# Nanobody substitutions against a SnoaL-like protein

The target is a SnoaL-like domain-containing protein from Cyanophyceae, possibly just one domain of it. The site spans a helical surface and a neighboring strand.

Target sequence: MKLQNQSVYKYSIESKISLHSIVLNYYQLIDEQKINEVLNLFSETASYARCEEVFSGIKALENFYKNERKITGHHEIKNLWIIGRTAIVEGIFRGKGADGKPKKVSFADFFTFNDEGKVQNRRTYLMLGGSYVKA

Starting nanobody: QVQLQESGGGLVQPGGSLRLSCAASGSISKYNIMGWYRQVPGKERELVATIDTFDNADFADSARGRFTISRGNAKNTVYLQMNNLKPEDTAVYYCWSLNVLGGEPETWGQGTQVTVSS

Co-folded model of the target and the binder:
């Protein structure tokens, strides 16, 4: 944002370390179902997009995480890249779906962070729809 | 406790190369970011290079293009390959580690001297 700050380049490495920690902590917190702590990682105006849904603002995120998210399990993170204030994640979720049945899903997450280090946008892609390509 | 031990320092002519090694022992985890700082007497330690938990590397401007950083196969050893060394690279080089998920403080090695002189 403010590129006149002479320390911006020096802090880019240190801020990458901080964002790296925040992203890994998100998955640890959500796997442990510490929902209030998960919500504290998001800005008041954050959005989360997944599938055909967009949750805009902290109240919508709170309702999603507390009342609508029914999965339980473990996120195994395979790769994490930090580019500026964007974190890109590849991983595998292993656990139970909302129907209680075993689920294994490969996913990608994109997190963008505001200047205060809060998540401003999150977007999740799931590796599903194999019948789209093969009959 | 994590313990870090550096090796590979020494005297080298300008334009030469050195390879520093850092062996981690104790309770090192896969969540440890590792790296190298350096310090000239009378100045603060400065970051040189890091390698994160997924082996992505970052470098200070003074090292970019001349240094590379890597992990050994067992993930508990980190290497700093320093090429095209200059007199301003003369410093004590410290191995460094931080657990990004744990409550443990960052850890430092004892340092290894690198001297670039004709």
């Amino acid at each position: 944002m403010k590129l006149q700050n002479q320390s911006v380049y020096k802090y880019s490495i240190e801020s990458k370390i901080s964002l790296h920690s925040i992203v890994l902590n998100y998955y640890q917190l959500i796997d442990e179902q510490k929902i209030n702590e998960v919500l504290n990682l998001f800005s008041e105006t954050a959005s989360y997009a997944r599938c055909e849904e967009v949750f805009s603002g902290i109240k919508a995120l709170e309702n999603f995480y507390k009342n609508e998210r029914k999965i339980t399990g473990h996120h195994e993170i395979k790769n994490l890249w930090i580019i500026g204030r964007t974190a890109i994640v590849e991983g595998i979720f292993r656990g139970k779906g909302a129907d209680g049945k075993p689920k294994k899903v490969s996913f990608a997450d994109f997190f963008t962070f505001n200047d205060e280090g809060k998540v401003q946008n999150r977007r999740t892609y799931l590796m599903l729809g194999g019948s789209y390509v093969k009959a | 406790q994590v313990q870090l031990q550096e090796s590979g320092g020494g005297l080298v002519q300008p334009g030469g190369s050195l390879r520093l090694s850092c062996a981690a022992s104790g309770s090192i985890s896969k969540y440890n970011i590792m790296g190298w700082y350096r310090q000239v007497p009378g100045k603060e330690r400065e970051l040189v290079a890091t390698i994160d938990t997924f082996d992505n590397a970052d470098f200070a401007d003074s090292a970019r293009g001349r240094f590379t950083i890597s992990r050994g196969n067992a993930k508990n050893t980190v290497y700093l390959q320093m090429n095209n060394l200059k007199p301003e690279d003369t410093a004590v080089y410290y191995c460094w580690s931080l657990n990004v998920l744990g409550g443990e403080p960052e850890t430092w090695g004892q340092g290894t001297q690198v001297t670039v002189s004709s």

All structures and binding effects here come from prediction rather than measurement. Numbering is sequential along each chain, not by an antibody scheme, and residues are the binder's unless marked as the target's. Each variant is made from, and compared with, the best design so far.

## CDR2 between helix and strand

Problem. In CDR2, N56 hydrogen-bonds to the backbone of target L80. Does N56->S make the binder stickier?

Solution. No, it is predicted to be far less sticky. S56 makes no lasting contact, probably because serine is too short to reach the strand.

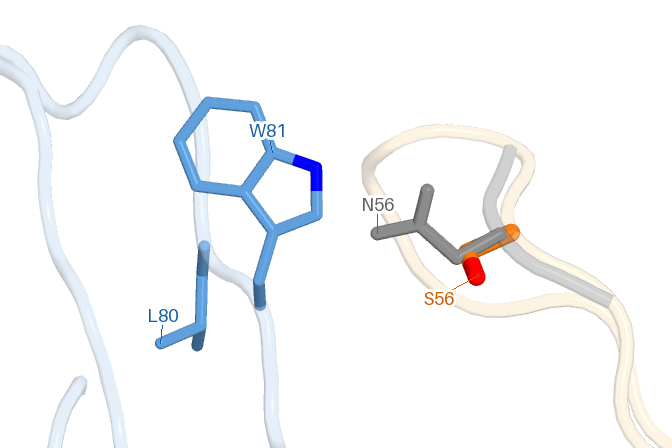
N56->S near target L80 and W81, with the old side chain gray, the new one orange and target residues blue. Dashes in these pictures mark polar contacts in a single prediction; the text goes by what most predictions agree on, which may be fewer bonds.

Problem. D52 in CDR2 rests against target H20. Is D52->Q a good or bad idea for binding?

Solution. A bad idea: predicted binding drops sharply, and the binder cannot be placed reliably. The longer, uncharged glutamine may fit poorly beside the histidine.

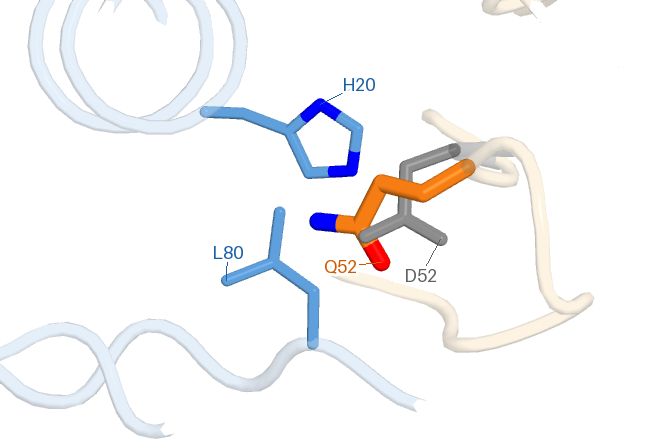
D52->Q with target H20 and L80.

## CDR3 and CDR2 along the helical surface

Problem. L101 in CDR3 lies against target L24. Is L101->Y harmful or helpful?

Solution. Harmful, according to the prediction. Tyrosine still meets target L24 and adds target Q28, so the contacts alone do not explain the loss.

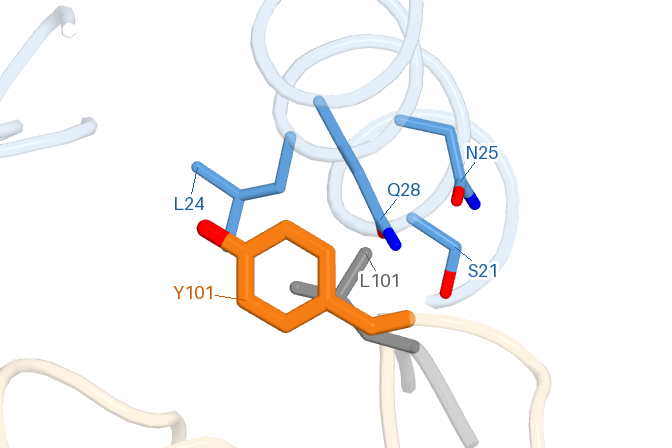
L101->Y with target S21, L24, N25 and Q28.

Problem. In CDR2, D58 touches target I13 and forms a salt bridge with target K16, while F59 grazes target I13. Is D58->G with F59->E deleterious?

Solution. Yes, severely so in the model, which finds no dependable binding arrangement. Glycine cannot form the salt bridge, a plausible cause, although either substitution could contribute.

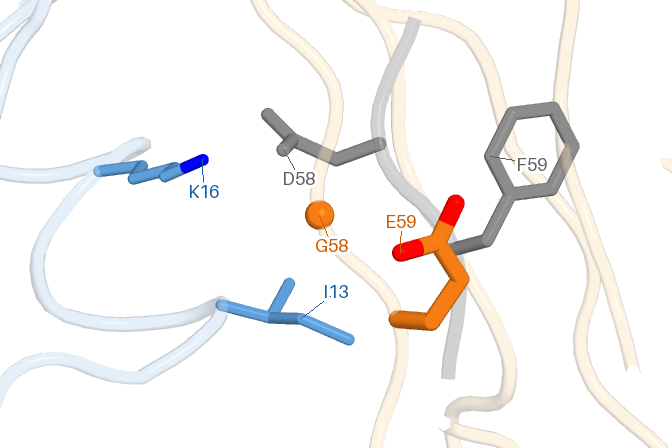
D58->G and F59->E with target I13 and K16.

Problem. F54 in CDR2 nestles among target H20, L24 and I77 through L80. Which way does binding move when F54->H joins D58->S and F59->P, at the positions just described?

Solution. Steeply downward, as computed, leaving the binder's placement uncertain. A more polar ring, a missing salt bridge or proline's backbone constraint could each be responsible.

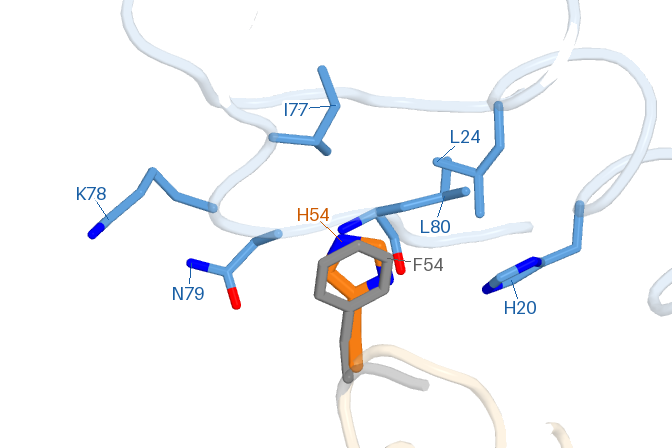
F54->H, overlaid on the earlier design's pose, with target H20, L24 and I77 through L80.

## The CDR3 loop and its surroundings

Problem. N99 in CDR3 has no persistent target contact. Does N99->A reduce affinity?

Solution. No, predicted affinity increases, and this variant becomes the best design so far. Alanine has no steady partner either, but Y31 in CDR1 now meets target L24, while T53 loses its hydrogen bond to target H20. The benefit may be indirect, through loop shape.

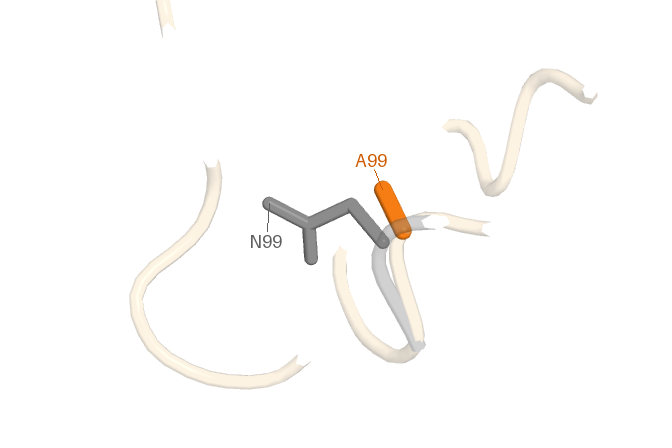
N99->A, with no target residue close enough to draw.

Problem. F59 in CDR2 grazes target I13, and G102 in CDR3 has no steady partner. Does F59->L with G102->R make the binder stickier?

Solution. Yes, stickier in the prediction, and both carry forward. L59 still only grazes target I13. R102 makes a backbone hydrogen bond to target N25 and a salt bridge with target E32, despite the positive target K34 nearby. Elsewhere, Y31 reaches target I77, D52 hydrogen-bonds to target H20, and the V100 backbone bonds to target N25. The arginine contacts are a plausible explanation, but neither substitution is tested alone.

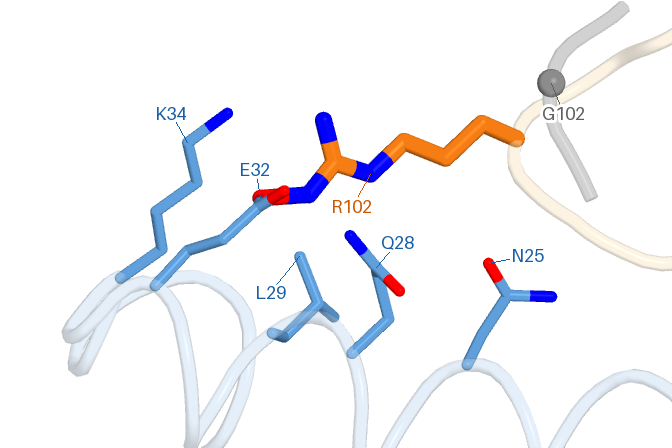
G102->R with target N25, Q28, L29, E32 and K34.

## Strand and helix contacts across the loops

Problem. D52 bonds to target H20, F54 contacts target L24 and I77 through L80, and N56 bonds to the target L80 backbone. Is combining D52->Q, F54->Y and N56->I in CDR2 a good or bad idea?

Solution. A bad one: modelled binding falls greatly. The binder shifts, bringing Q52 and Y54 against target W81, with Q52 bonding to the target I82 backbone and I56 making only glancing contact. N32 gains hydrogen bonds, but Y31 and I33 lose packing. The new arrangement apparently cannot replace the original fit between helix and strand.

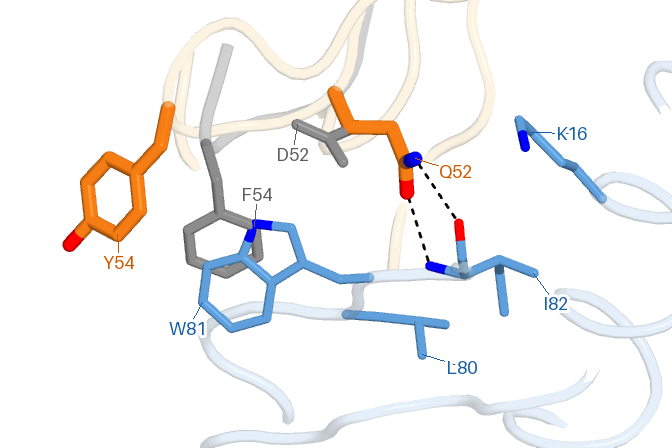
F54->Y and D52->Q, with the old binder overlaid on the new pose, near target K16, L80, W81 and I82.

Problem. E104 in CDR3 makes no lasting contact. Is E104->F harmful or helpful?

Solution. Neither, apparently: predicted binding is about the same, and E104 stays. The ring reaches target S21, but that contact seems to add little.

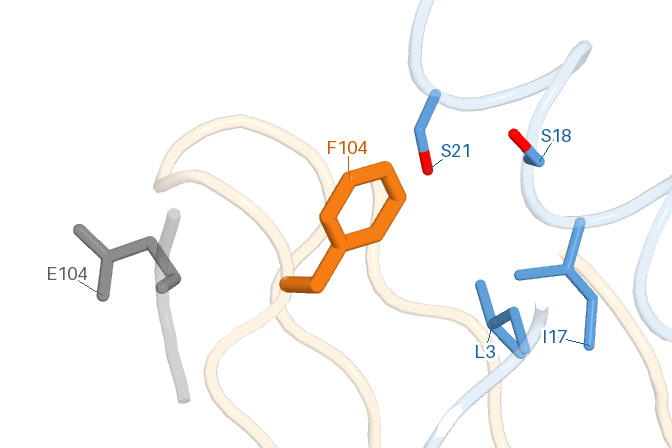
E104->F, with the old binder overlaid on the new pose, near target L3, I17, S18 and S21.

Problem. Y31 touches target L24 and I77, D52 bonds to target H20, and L101 touches target L24, N25 and Q28. Are Y31->W, D52->Y and L101->I, one in each CDR, jointly deleterious?

Solution. Yes, the predicted loss is large, and no trustworthy complex emerges. The bigger rings may crowd the interface, though the three effects cannot be separated.

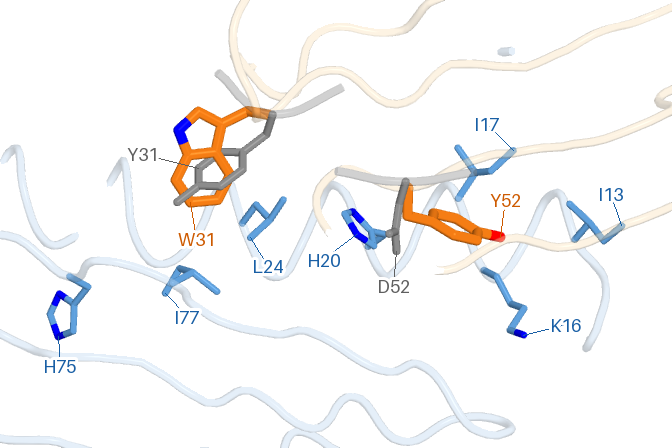
D52->Y and Y31->W with target residues including I17, H20, L24 and I77.

Problem. F54 spans target L24 and the strand from I77 to L80. Which direction does binding move with F54->E alone?

Solution. Far downward in the prediction, with no reliable placement. Glutamate probably sacrifices broad aromatic packing and puts a charge among largely nonpolar neighbors.

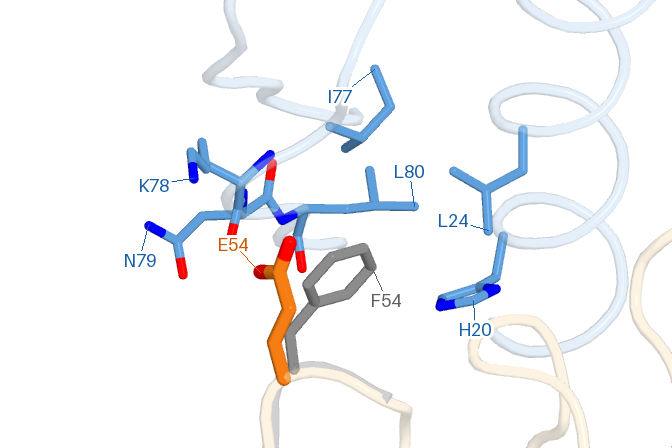
F54->E, overlaid on the earlier design's pose, with target H20, L24 and I77 through L80.

Problem. L59 in CDR2 brushes target I13, while E104 and P105 in CDR3 lack steady partners. Do L59->F, E104->F and P105->R together reduce affinity?

Solution. No, computed affinity rises, and all three carry forward. F104 lies against target I17 and S21, F59 remains peripheral, and R105 has no lasting contact. V100 gains a backbone hydrogen bond to target S21 but leaves target L24, and D52 loses its hydrogen bond to target H20. Since E104->F alone is neutral, the gain seems to need one or both accompanying substitutions; replacing proline might let the loop settle differently.

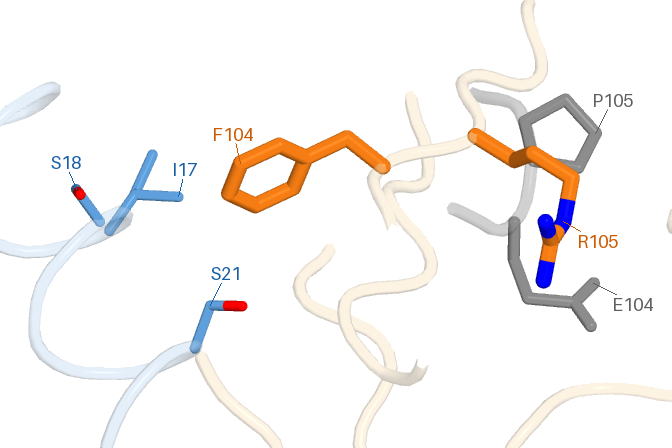
E104->F and P105->R, with the old binder overlaid on the new pose, near target I17, S18 and S21.

## The nonpolar contacts

Problem. F54 now touches target H20 as well as target L24 and the strand, while L101 meets target L24, N25 and Q28. Does F54->Y with L101->H make the binder stickier?

Solution. No, it is expected to be much less sticky, and its position is unresolved. Both substitutions add polarity near target L24, which may be costly to bury.

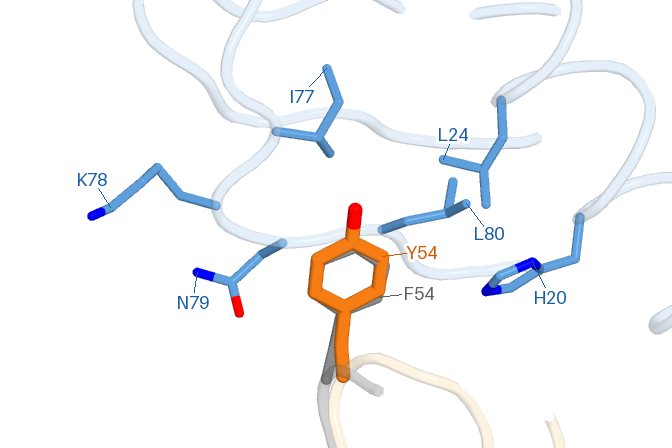
F54->Y with target H20, L24 and I77 through L80.

Problem. I33 in CDR1 touches target I17 and H20, D58 pairs with target K16, and L101 lies by target L24. Is combining I33->S, D58->Q and L101->F a good or bad idea?

Solution. Bad: predicted binding plunges, with no convincing arrangement. Reduced nonpolar packing, a lost charge pair and added bulk are all possible causes.

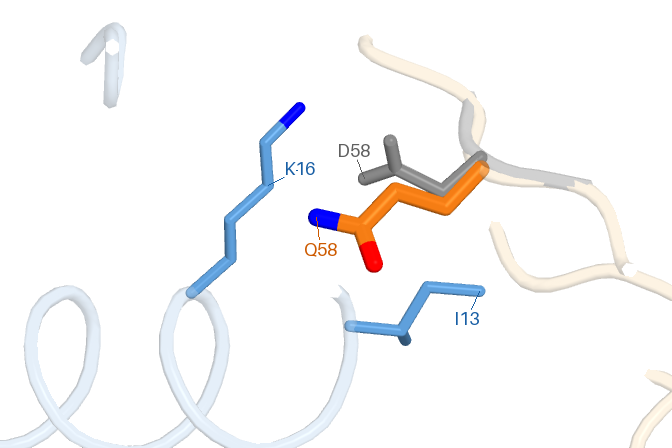
D58->Q, overlaid on the earlier design's pose, with target I13 and K16.

Problem. F104 rests on target I17 and S21. Does F104->M harm or help?

Solution. Neither, by prediction, so F104 stays. Methionine touches target L3 and I17, suggesting that another sizable nonpolar side chain serves about as well.

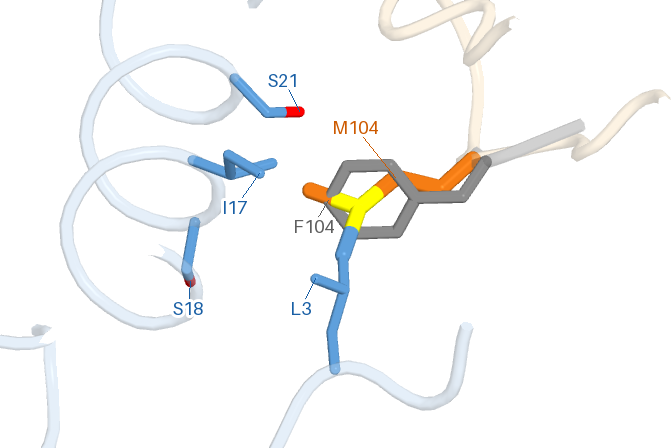
F104->M with target L3, I17, S18 and S21.

Problem. F54 sits between the target's helix and strand, and L98 in CDR3 skims target I17. Is F54->N with L98->I deleterious?

Solution. Yes, strongly in the model, and the bound geometry is uncertain. Losing the ring is a likely cause, though L98->I may contribute.

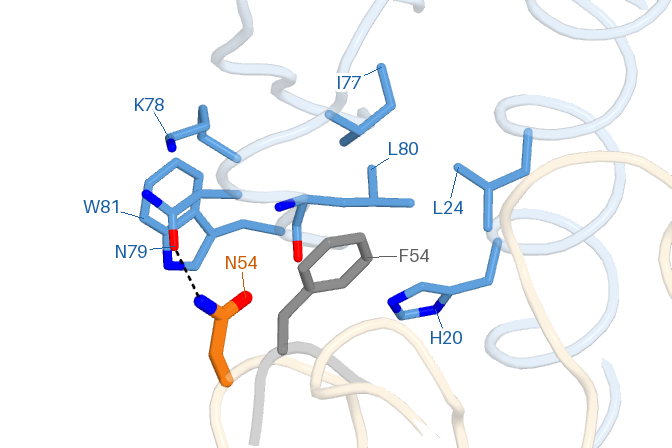
F54->N with target H20, L24 and I77 through W81.

## The charged edge

Problem. R102 bonds through its backbone to target N25 and pairs with target E32, close to target K34. Which way does binding move with R102->E?

Solution. Sharply downward, as predicted. E102 holds no steady contact, and V100 loses its backbone bonds to target S21 and N25, although D52 regains its bond to target H20. Repulsion from target E32 may loosen the loop, outweighing any attraction to target K34.

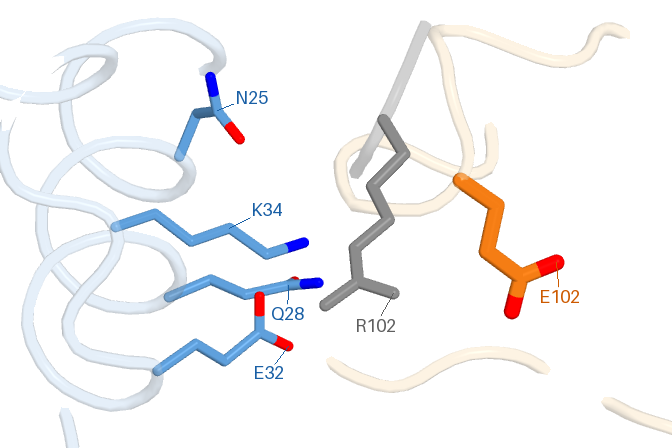
R102->E with target N25, Q28, E32 and K34.

## The whole interface

The best design overall carries N99->A, G102->R, E104->F and P105->R, all in CDR3, with F59 restored. It is predicted to bind far better than the starting nanobody, through a confidently modelled interface.

Final sequence: QVQLQESGGGLVQPGGSLRLSCAASGSISKYNIMGWYRQVPGKERELVATIDTFDNADFADSARGRFTISRGNAKNTVYLQMNNLKPEDTAVYYCWSLAVLRGFRETWGQGTQVTVSS

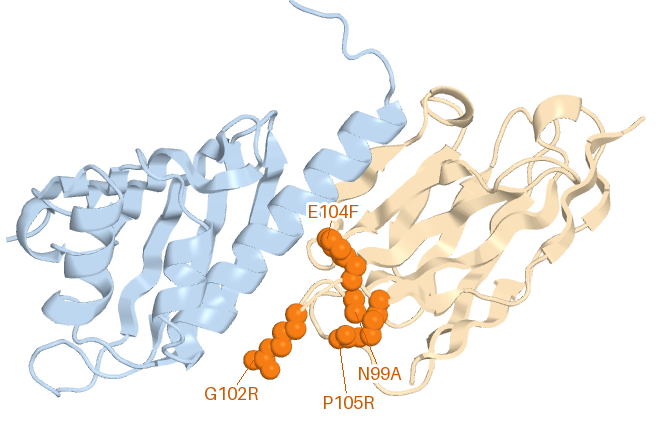
The final complex, with the target pale blue, the binder pale orange and side chains that differ from the start as orange spheres.

The predictions favor phenylalanine at binder position 54, between target H20, L24 and the strand from I77 to L80. Around it, they favor a short aspartate at 52 beside target H20 and asparagine at 56 to reach the target L80 backbone. Nonpolar I33 and the salt bridge from D58 to target K16 also appear worth keeping, although neither is changed alone.

In CDR3, they favor alanine at 99, V100 backbone bonds to target S21 and N25, leucine at 101 against target L24, and arginine at 102 facing target E32. Phenylalanine or methionine suits 104, against target I17, in the presence of F59 and R105. They disfavor glutamate at 54 or 102, glutamine at 52, serine at 56 and tyrosine at 101, and every variant that replaces F54 is predicted to bind far worse.